An arginine on a highly charged helix marks the binding site on this target, a Streptomyces sequence annotated as 3-deoxy-D-manno-octulosonic acid transferase and possibly just one domain of it. The binder is an antibody Fv. All structures and binding outcomes here are computed, not measured.

Target sequence: MTDVVDSDELLRRMHRARACAVEQERAWRSRREELRPTDPEGSREAAVRTIAYEAVLRVLDEVLTPGRNAP

Starting design: VH: QVQLVQSGAEVKKPGASVKVSCKAFGYTFTVYEIHWVRQAPGQGLEWVGWILMETGYTRYAQKFQGRVTMTRDTSISTAYMELSRLRSDDTAVYYCARDSDFGDVRGLAYWGQGTMVTVSS VL: DIQMTQSPSSVSASVGDRVTIACQASQSISSSLNWYQQRPGKAPQLLIYKASSLQSGVPSRFSGSGSGTDFTLTINSLQPEDFATYYCQQSKNSRLTFGGGTKLEIK

This is the structural model for those sequences.
């Protein structure tokens, strides 16, 4: 059974998801730099996650504010 | 240890405005939204609106549209609710509350202590 | 806006009793229904979310059921601290609404 979500609630949820992705990208970016001198493999794993959240942000921005991702 | 701490009680005359603050602790302020809920003496809970901290986007209950303004200052993790053109029936305790974790609407899990606003002629 | 109707408006009960509180939505809200407890002079506390999920730290004597328009909060074996006012609240859309409340009093 699929719940119907009105447009206002969907927009709210998307903004919440974007806010979370911003925090996660920042946290993994910081973790990458923290690990670089002592755990290079862990730093590379953190970099992968940083890139993943950057991609999530580009997708959300295209939906929420078309044109923000212009090259 | 999420905590919301509100400003102190206010006494106002009809026609004035009031601005209540809600300072957040123990979580990343910009990830969540803040709701405002009021309760007149001896009455039930009434939702006033919410504000998204990252963008400042707001939604208000219809009866408050045009009289309420919700803002935030992310540099001090504080949300504000301003209610203008006060009437005696605006006398209530005003609560701020944080919604639940992202991706799952779990209701209002964290509440401030409430701010009593008394409007008397 | 979605209107929420609670019944009864008040109930008298004794420690150890089982109490059931009803909440009805003016339209289907699926399972987007939360329950709150408010003790006198205190802020509300979330008890149940998504109709039947127990918030962390809430005693198992509280349970919620229902979907669509009709919902129930059940309190098994009432304790002295359960005498409070209970509110349902829908979160189906971006404009939240509360029920009128049910005051649970000592008989």
């Amino acid at each position: 059974m699929t719940d119907v979500v009105d447009s206002d609630e969907l927009l709210r949820r998307m903004h919440r998801a974007r806010a979370c992705a911003v925090e996660q990208e920042r946290a993994w970016r910081s973790r990458r730099e923290e690990l670089r001198p002592t755990d290079p493999e862990g730093s590379r794993e953190a970099a992968v996650r940083t890139i993943a959240y950057e991609a999530v942000l580009r997708v959300l921005d295209e939906v929420l504010t078309p044109g923000r991702n212009a090259p | 240890q999420v905590q919301l701490v509100q400003s102190g009680a206010e006494v106002k005359k009809p026609g004035a405005s009031v601005k209540v603050s809600c300072k957040a602790f123990g979580y990343t302020f910009t990830v969540y939204e803040i709701h405002w809920v009021r309760q007149a003496p001896g009455q039930g809970l009434e939702w006033v609106g919410w504000i998204l901290m990252e963008t400042g986007y707001t939604r208000y209950a219809q009866k408050f549209q045009g009289r309420v303004t919700m803002t935030r200052d992310t540099s001090i993790s504080t949300a504000y609710m301003e209610l203008s053109r006060l009437r005696s029936d605006d006398t209530a305790v005003y609560y701020c509350a944080r919604d639940s974790d992202f991706g799952d609407v779990r209701g209002l899990a964290y509440w401030g202590q409430g701010t009593m606003v008394t409007v008397s002629s | 806006d979605i209107q929420m109707t609670q019944s009864p408006s008040s109930v008298s009960a004794s420690v150890g009793d089982r109490v059931t509180i009803a909440c009805q939505a003016s339209q289907s809200i699926s399972s987007s229904l939360n329950w709150y407890q408010q003790r006198p002079g205190k802020a509300p506390q979330l008890l149940i979310y998504k109709a039947s999920s127990l918030q962390s730290g809430v005693p198992s004597r509280f349970s919620g059921s229902g979907s669509g328009t009709d919902f129930t909060l059940t309190i098994n074996s009432l304790q002295p601290e359960d005498f409070a006012t209970y509110y349902c609240q829908q979160s189906k859309n971006s404009r939240l609404t509360f029920g009128g409340g049910t005051k649970l009093e000592i008989k």

Binder residues carry HC (heavy chain) or LC (light chain), and unprefixed residues are the target's. Numbering is sequential along each chain, not by an antibody scheme.

That arginine, Arg16, lies one turn from Arg12, and at the start both form salt bridges with HC Glu33 and HC Asp99. Each mutant is made from and compared with the incumbent, the best design so far.

Problem: What does HC p.Glu33Arg do in CDR-H1?

Solution: It is predicted to weaken binding. The glutamate pairs with Arg12 and Arg16, whereas the mutant cannot be placed reliably on the target. A positive side chain here probably repels those arginines.

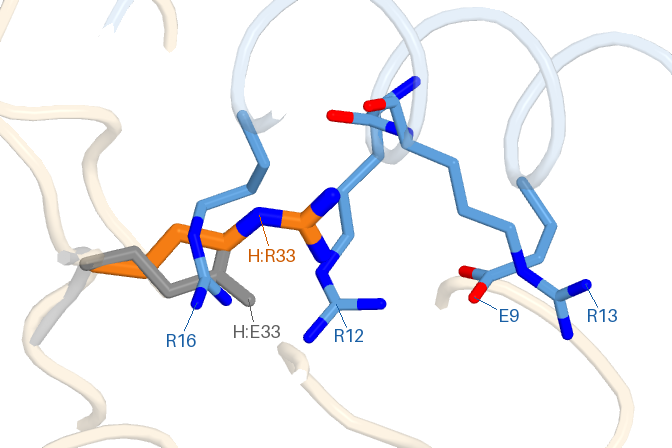
HC p.Glu33Arg overlaid on the incumbent's pose near Glu9, Arg12, Arg13 and Arg16, with the old side chain gray, the new one orange and target residues blue. Here and below, any dashes link polar atoms that lie close in one sampled model; the text follows the consensus of the predictions, so the two can differ.

Problem: How does HC p.Arg59Ser fare in CDR-H2?

Solution: The change is predicted to be damaging. HC Arg59 lies against Asp8 and forms a salt bridge with it. The mutant has no dependable pose, but serine presumably lacks the reach and charge to hold that aspartate.

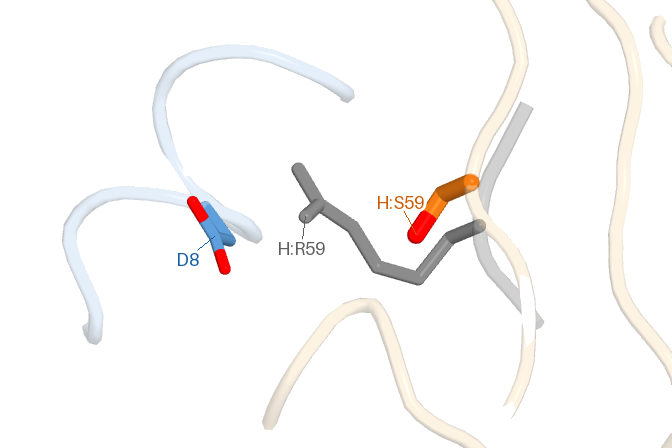
HC p.Arg59Ser beside target Asp8.

Problem: What follows from HC p.Val31Phe/LC p.Lys92Val?

Solution: The pair is predicted to be tolerated, and the incumbent stays. HC Val31 touches Cys20 and Glu23 and hydrogen-bonds to Arg16 through its backbone; phenylalanine rests on Ala19 and Val22 instead. LC Val92 loses the lysine's hydrogen bond to the Val4 backbone. New CDR-H2 contacts with Asp8 and Leu11 may offset the losses.

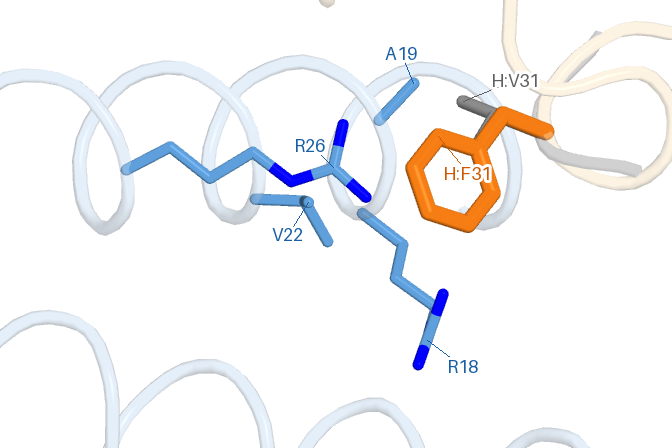
HC p.Val31Phe near Arg18, Ala19, Val22 and Arg26, with the old binder overlaid on the new pose.

Problem: What is the effect of HC p.Thr28Ser/p.Tyr32Glu?

Solution: These CDR-H1 changes are predicted to destabilize the complex. HC Thr28 sits against Glu23 and HC Tyr32 against Arg16, but the mutant's placement is uncertain. Lost packing may outweigh any attraction between the new acid and Arg16, though neither change is tested alone.

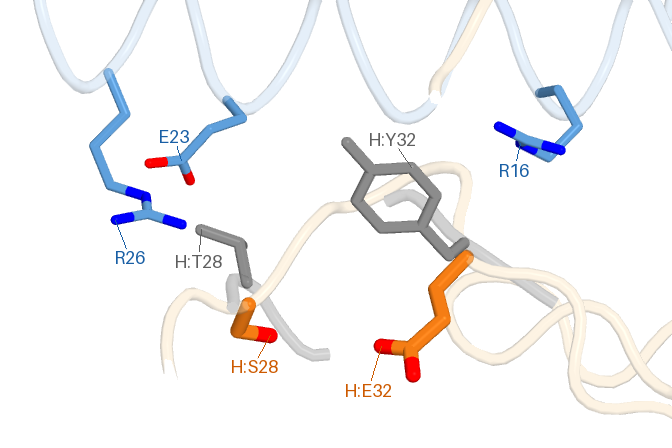
HC p.Thr28Ser/p.Tyr32Glu overlaid on the incumbent's pose near Arg16, Glu23 and Arg26.

Problem: How does HC p.Ser100Glu in CDR-H3 compare?

Solution: It is predicted to strengthen binding and becomes the incumbent. The serine's backbone hydrogen bond to Arg16 disappears, and the glutamate finds no lasting partner, so its own contacts do not explain the gain. The benefit may be indirect, as HC Tyr57 now meets His15 and HC Phe102 meets Arg16.

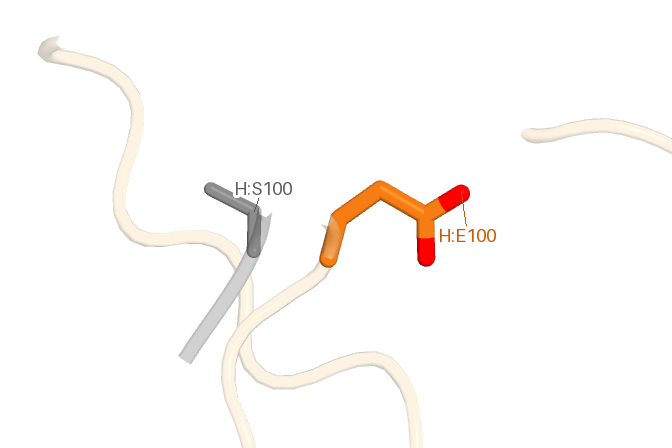
HC p.Ser100Glu, with no target residue near enough to draw.

Problem: What happens with HC p.Thr55Asp/p.Asp101Glu?

Solution: This mutant is predicted to be highly advantageous, and both changes are kept. HC Asp55 hydrogen-bonds to His15, where threonine only made packing contact. HC Asp101 scarcely reaches Arg16, but glutamate, one methylene longer, lies along it and forms salt bridges with it and Arg12. CDR-H2 also gains contact with Ala19 and Val22, while HC Phe102 leaves Arg16 and Cys20. Better polar pairing plausibly drives the gain, although the credit cannot be divided.

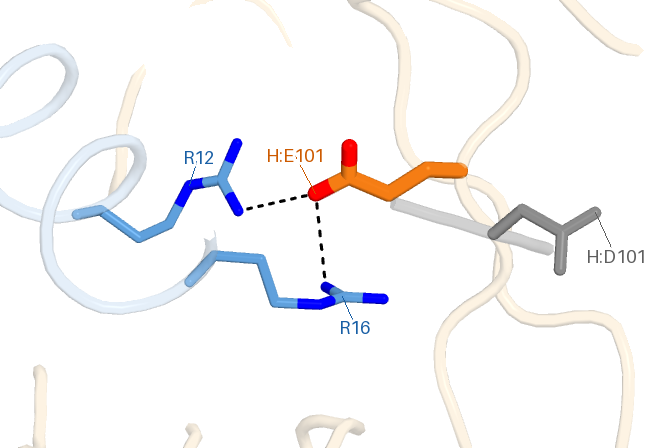
HC p.Asp101Glu with target Arg12 and Arg16.

Problem: What does HC p.Asp99Phe/LC p.Ser30Tyr do?

Solution: Binding is predicted to weaken. Phenylalanine gives up the salt bridge from HC Asp99 to Arg16, and HC Glu33 loses its bridge to that arginine too. In CDR-L1, tyrosine leans on Asp3 where serine offered a hydrogen bond. Poorer charge compensation around Arg16 is a likely contributor.

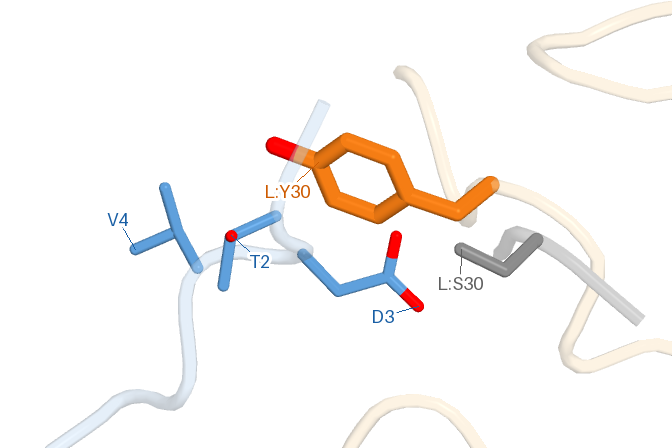
LC p.Ser30Tyr with target Thr2, Asp3 and Val4.

Problem: How does HC p.Met53Pro/LC p.Asn93His fare?

Solution: The pair is predicted to stabilize the complex and is carried forward. Neither residue at HC position 53 steadily touches the target, and LC His93, like the asparagine, only grazes Asp6 and Glu9. Neighbouring LC Ser94 gains a hydrogen bond to Asp8. Proline might also stiffen CDR-H2, but the contacts leave the cause unsettled.

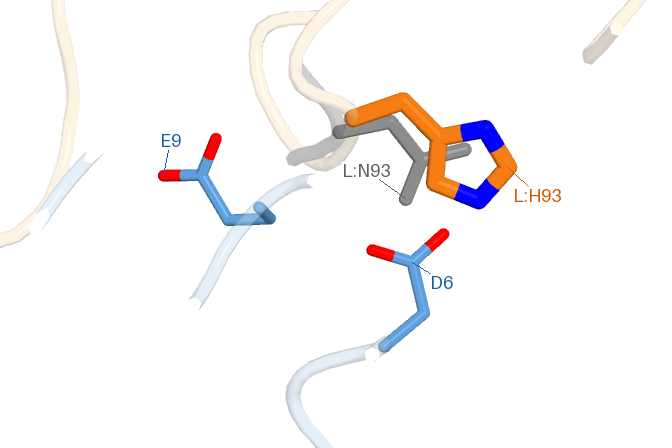
LC p.Asn93His near target Asp6 and Glu9.

Problem: What results from HC p.Glu54Asp/p.Arg106Gly?

Solution: Together they are predicted to be damaging. The shorter HC Asp54 keeps the Arg18 salt bridge and Ala19 contact but misses Val22. Glycine removes the bridge from HC Arg106 to Glu9 and its packing against Arg12, and HC Glu101 loses its Arg12 bridge. A looser CDR-H3 may be part of the cost.

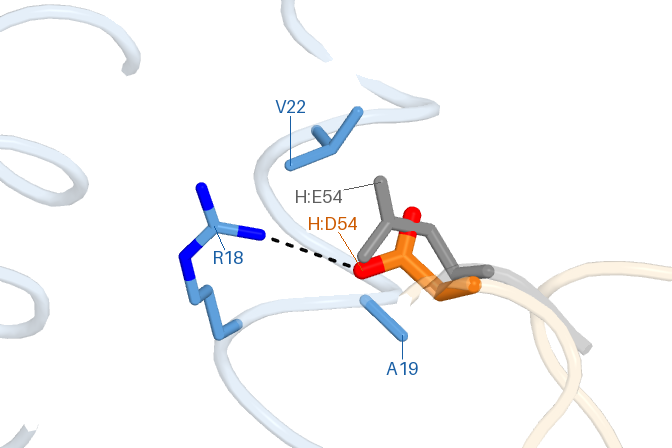
HC p.Glu54Asp with target Arg18, Ala19 and Val22.

Problem: How does HC p.Arg106Gln/LC p.Ser30Gln compare?

Solution: It is predicted to weaken binding. HC Gln106 holds neither Glu9 nor Arg12, and LC Gln30 touches Asp3 without the serine's hydrogen bond. HC Glu101 again loses Arg12, although HC Asp99 picks it up. The recurrence suggests that HC Arg106 helps organize this charge network, despite lying near the like-charged Arg12.

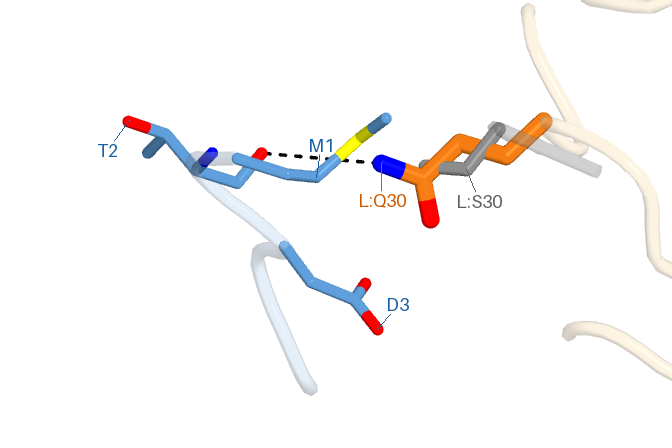
LC p.Ser30Gln near target Met1, Thr2 and Asp3.

Problem: What does LC p.Ser30Asp do by itself?

Solution: The change is predicted to be neutral and is not kept. Aspartate gives up the hydrogen bond to Asp3 and merely brushes Met1 and Thr2, while LC Lys92 loses its bond to the Val4 backbone. These bonds to the target's N-terminal loop therefore seem to contribute little.

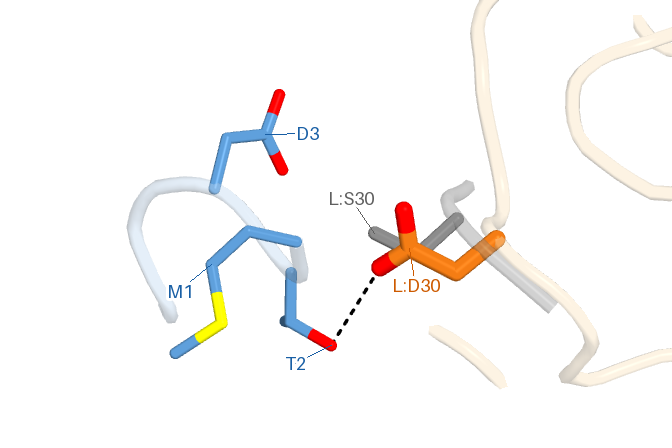
LC p.Ser30Asp near target Met1, Thr2 and Asp3.

Problem: What is the effect of HC p.Tyr57Asp/LC p.Lys92Trp?

Solution: The pair is predicted to destabilize the complex severely. HC Tyr57 covers Leu11 and His15, whereas aspartate reaches only His15. Tryptophan replaces the lysine's Asp3 salt bridge and Val4 hydrogen bond with packing against Asp3 and Val5. HC Val31 and HC Glu101 also lose contacts with the central arginines. Since valine at LC position 92 is tolerated in another pair, suspicion falls on uncovering hydrophobic Leu11, though tryptophan's bulk could also matter.

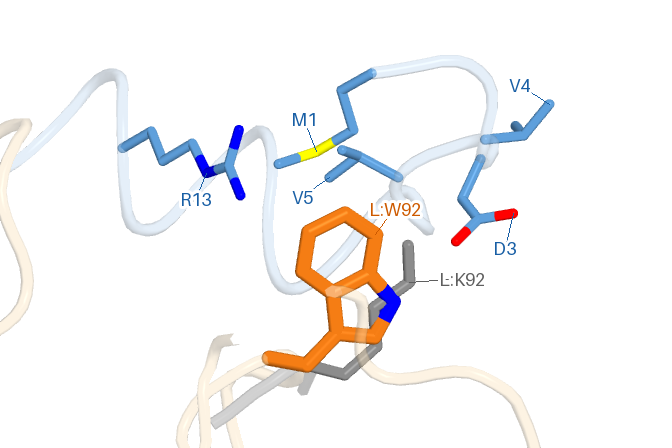
LC p.Lys92Trp among target Met1, Asp3, Val4, Val5 and Arg13.

Problem: What follows from HC p.Val31Leu/p.Arg59Gly?

Solution: Weaker binding is predicted. Leucine keeps Ala19 and Glu23 but loses Cys20 and the backbone hydrogen bond to Arg16. Glycine abandons Asp8, which also loses its bond to LC Ser94. The result agrees with the serine mutant at HC position 59, although leucine may share the blame.

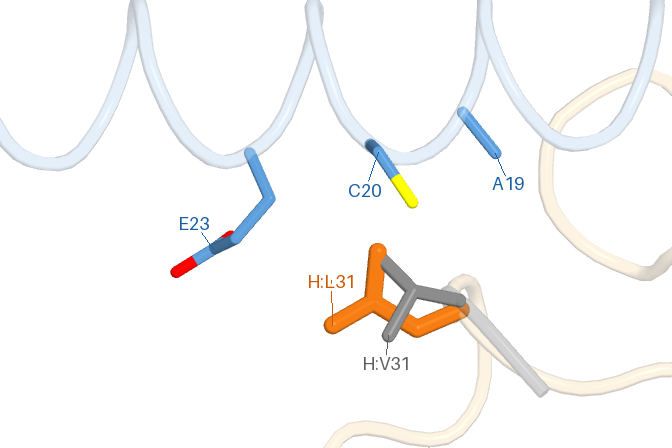
HC p.Val31Leu with target Ala19, Cys20 and Glu23.

Problem: How does HC p.Glu33Tyr fare?

Solution: It is predicted to be tolerated, leaving the incumbent in place. The glutamate's salt bridges give way to a ring lying against Arg12 and Arg16 and a hydrogen bond to the Arg12 backbone. HC Asp99 switches from Arg16 to Arg12. Aromatic rings associate well with arginine, which may explain why this position can do without a negative charge yet rejects a positive one.

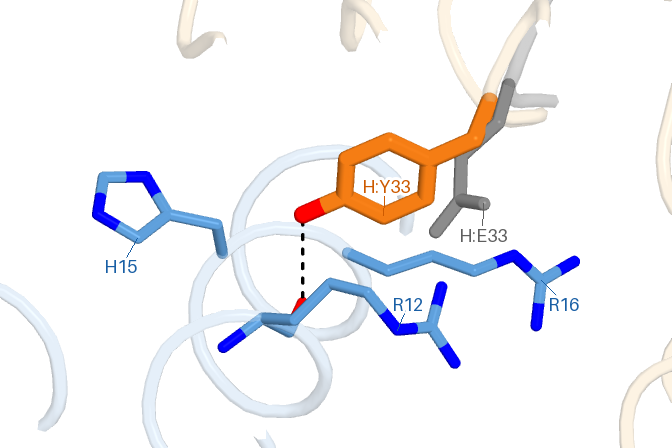
HC p.Glu33Tyr with target Arg12, His15 and Arg16.

Problem: What happens with HC p.Trp50Gln/p.Tyr57His?

Solution: The mutant is predicted to be damaging. HC Trp50 rests against Arg12, which glutamine hardly reaches, and HC His57 keeps His15 but not Leu11. HC Glu101 loses its Arg12 bridge. New contacts from HC Glu33 and HC Arg59 apparently cannot replace what the larger rings provide.

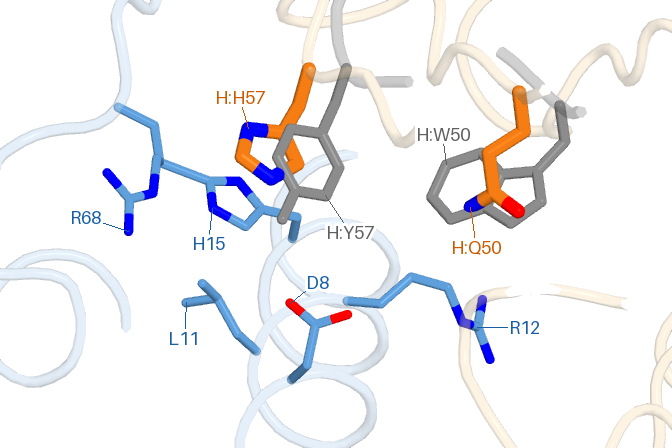
HC p.Trp50Gln/p.Tyr57His near target Asp8, Leu11, Arg12 and His15.

The best design overall carries HC p.Met53Pro/p.Thr55Asp/p.Ser100Glu/p.Asp101Glu and LC p.Asn93His. It is predicted to bind far better than the start, with a confidently modelled interface.

Final design: VH: QVQLVQSGAEVKKPGASVKVSCKAFGYTFTVYEIHWVRQAPGQGLEWVGWILPEDGYTRYAQKFQGRVTMTRDTSISTAYMELSRLRSDDTAVYYCARDEEFGDVRGLAYWGQGTMVTVSS VL: DIQMTQSPSSVSASVGDRVTIACQASQSISSSLNWYQQRPGKAPQLLIYKASSLQSGVPSRFSGSGSGTDFTLTINSLQPEDFATYYCQQSKHSRLTFGGGTKLEIK

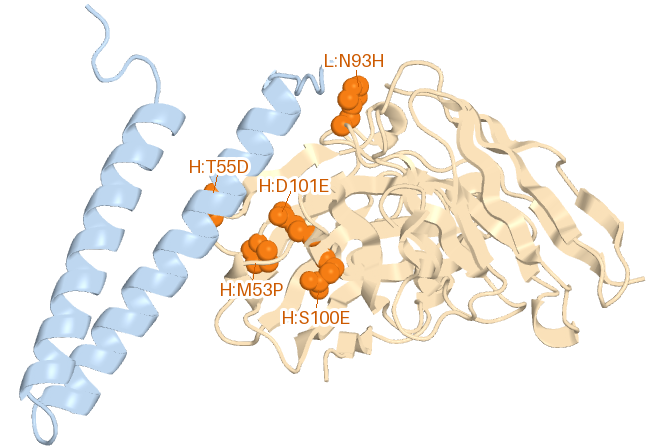
The whole final complex, with the target pale blue, the binder pale orange and side chains that differ from the start as orange spheres.

The predictions favor a binder that surrounds Arg12 and Arg16 with acidic and aromatic side chains: a long acid at HC 101, aspartate at HC 99, glutamate or tyrosine at HC 33, and tryptophan at HC 50. They favor arginines at HC 59 and HC 106 to meet Asp8 and Glu9. Along the helix, they prefer HC Tyr57 over Leu11, HC Asp55 beside His15, and HC Glu54 reaching Arg18 and Val22. HC Glu100 and the combination of HC Pro53 with LC His93 appear to help indirectly. Of these preferences, only those at HC 33, 59 and 100 rest on single changes.

The predictions argue against placing a positive charge at HC 33, removing the arginines that face target acids, or replacing the aromatic residues at HC 32, 50 and 57 with smaller polar ones. Light-chain hydrogen bonds to the N-terminal loop seem more expendable than the heavy chain's hold on the helix.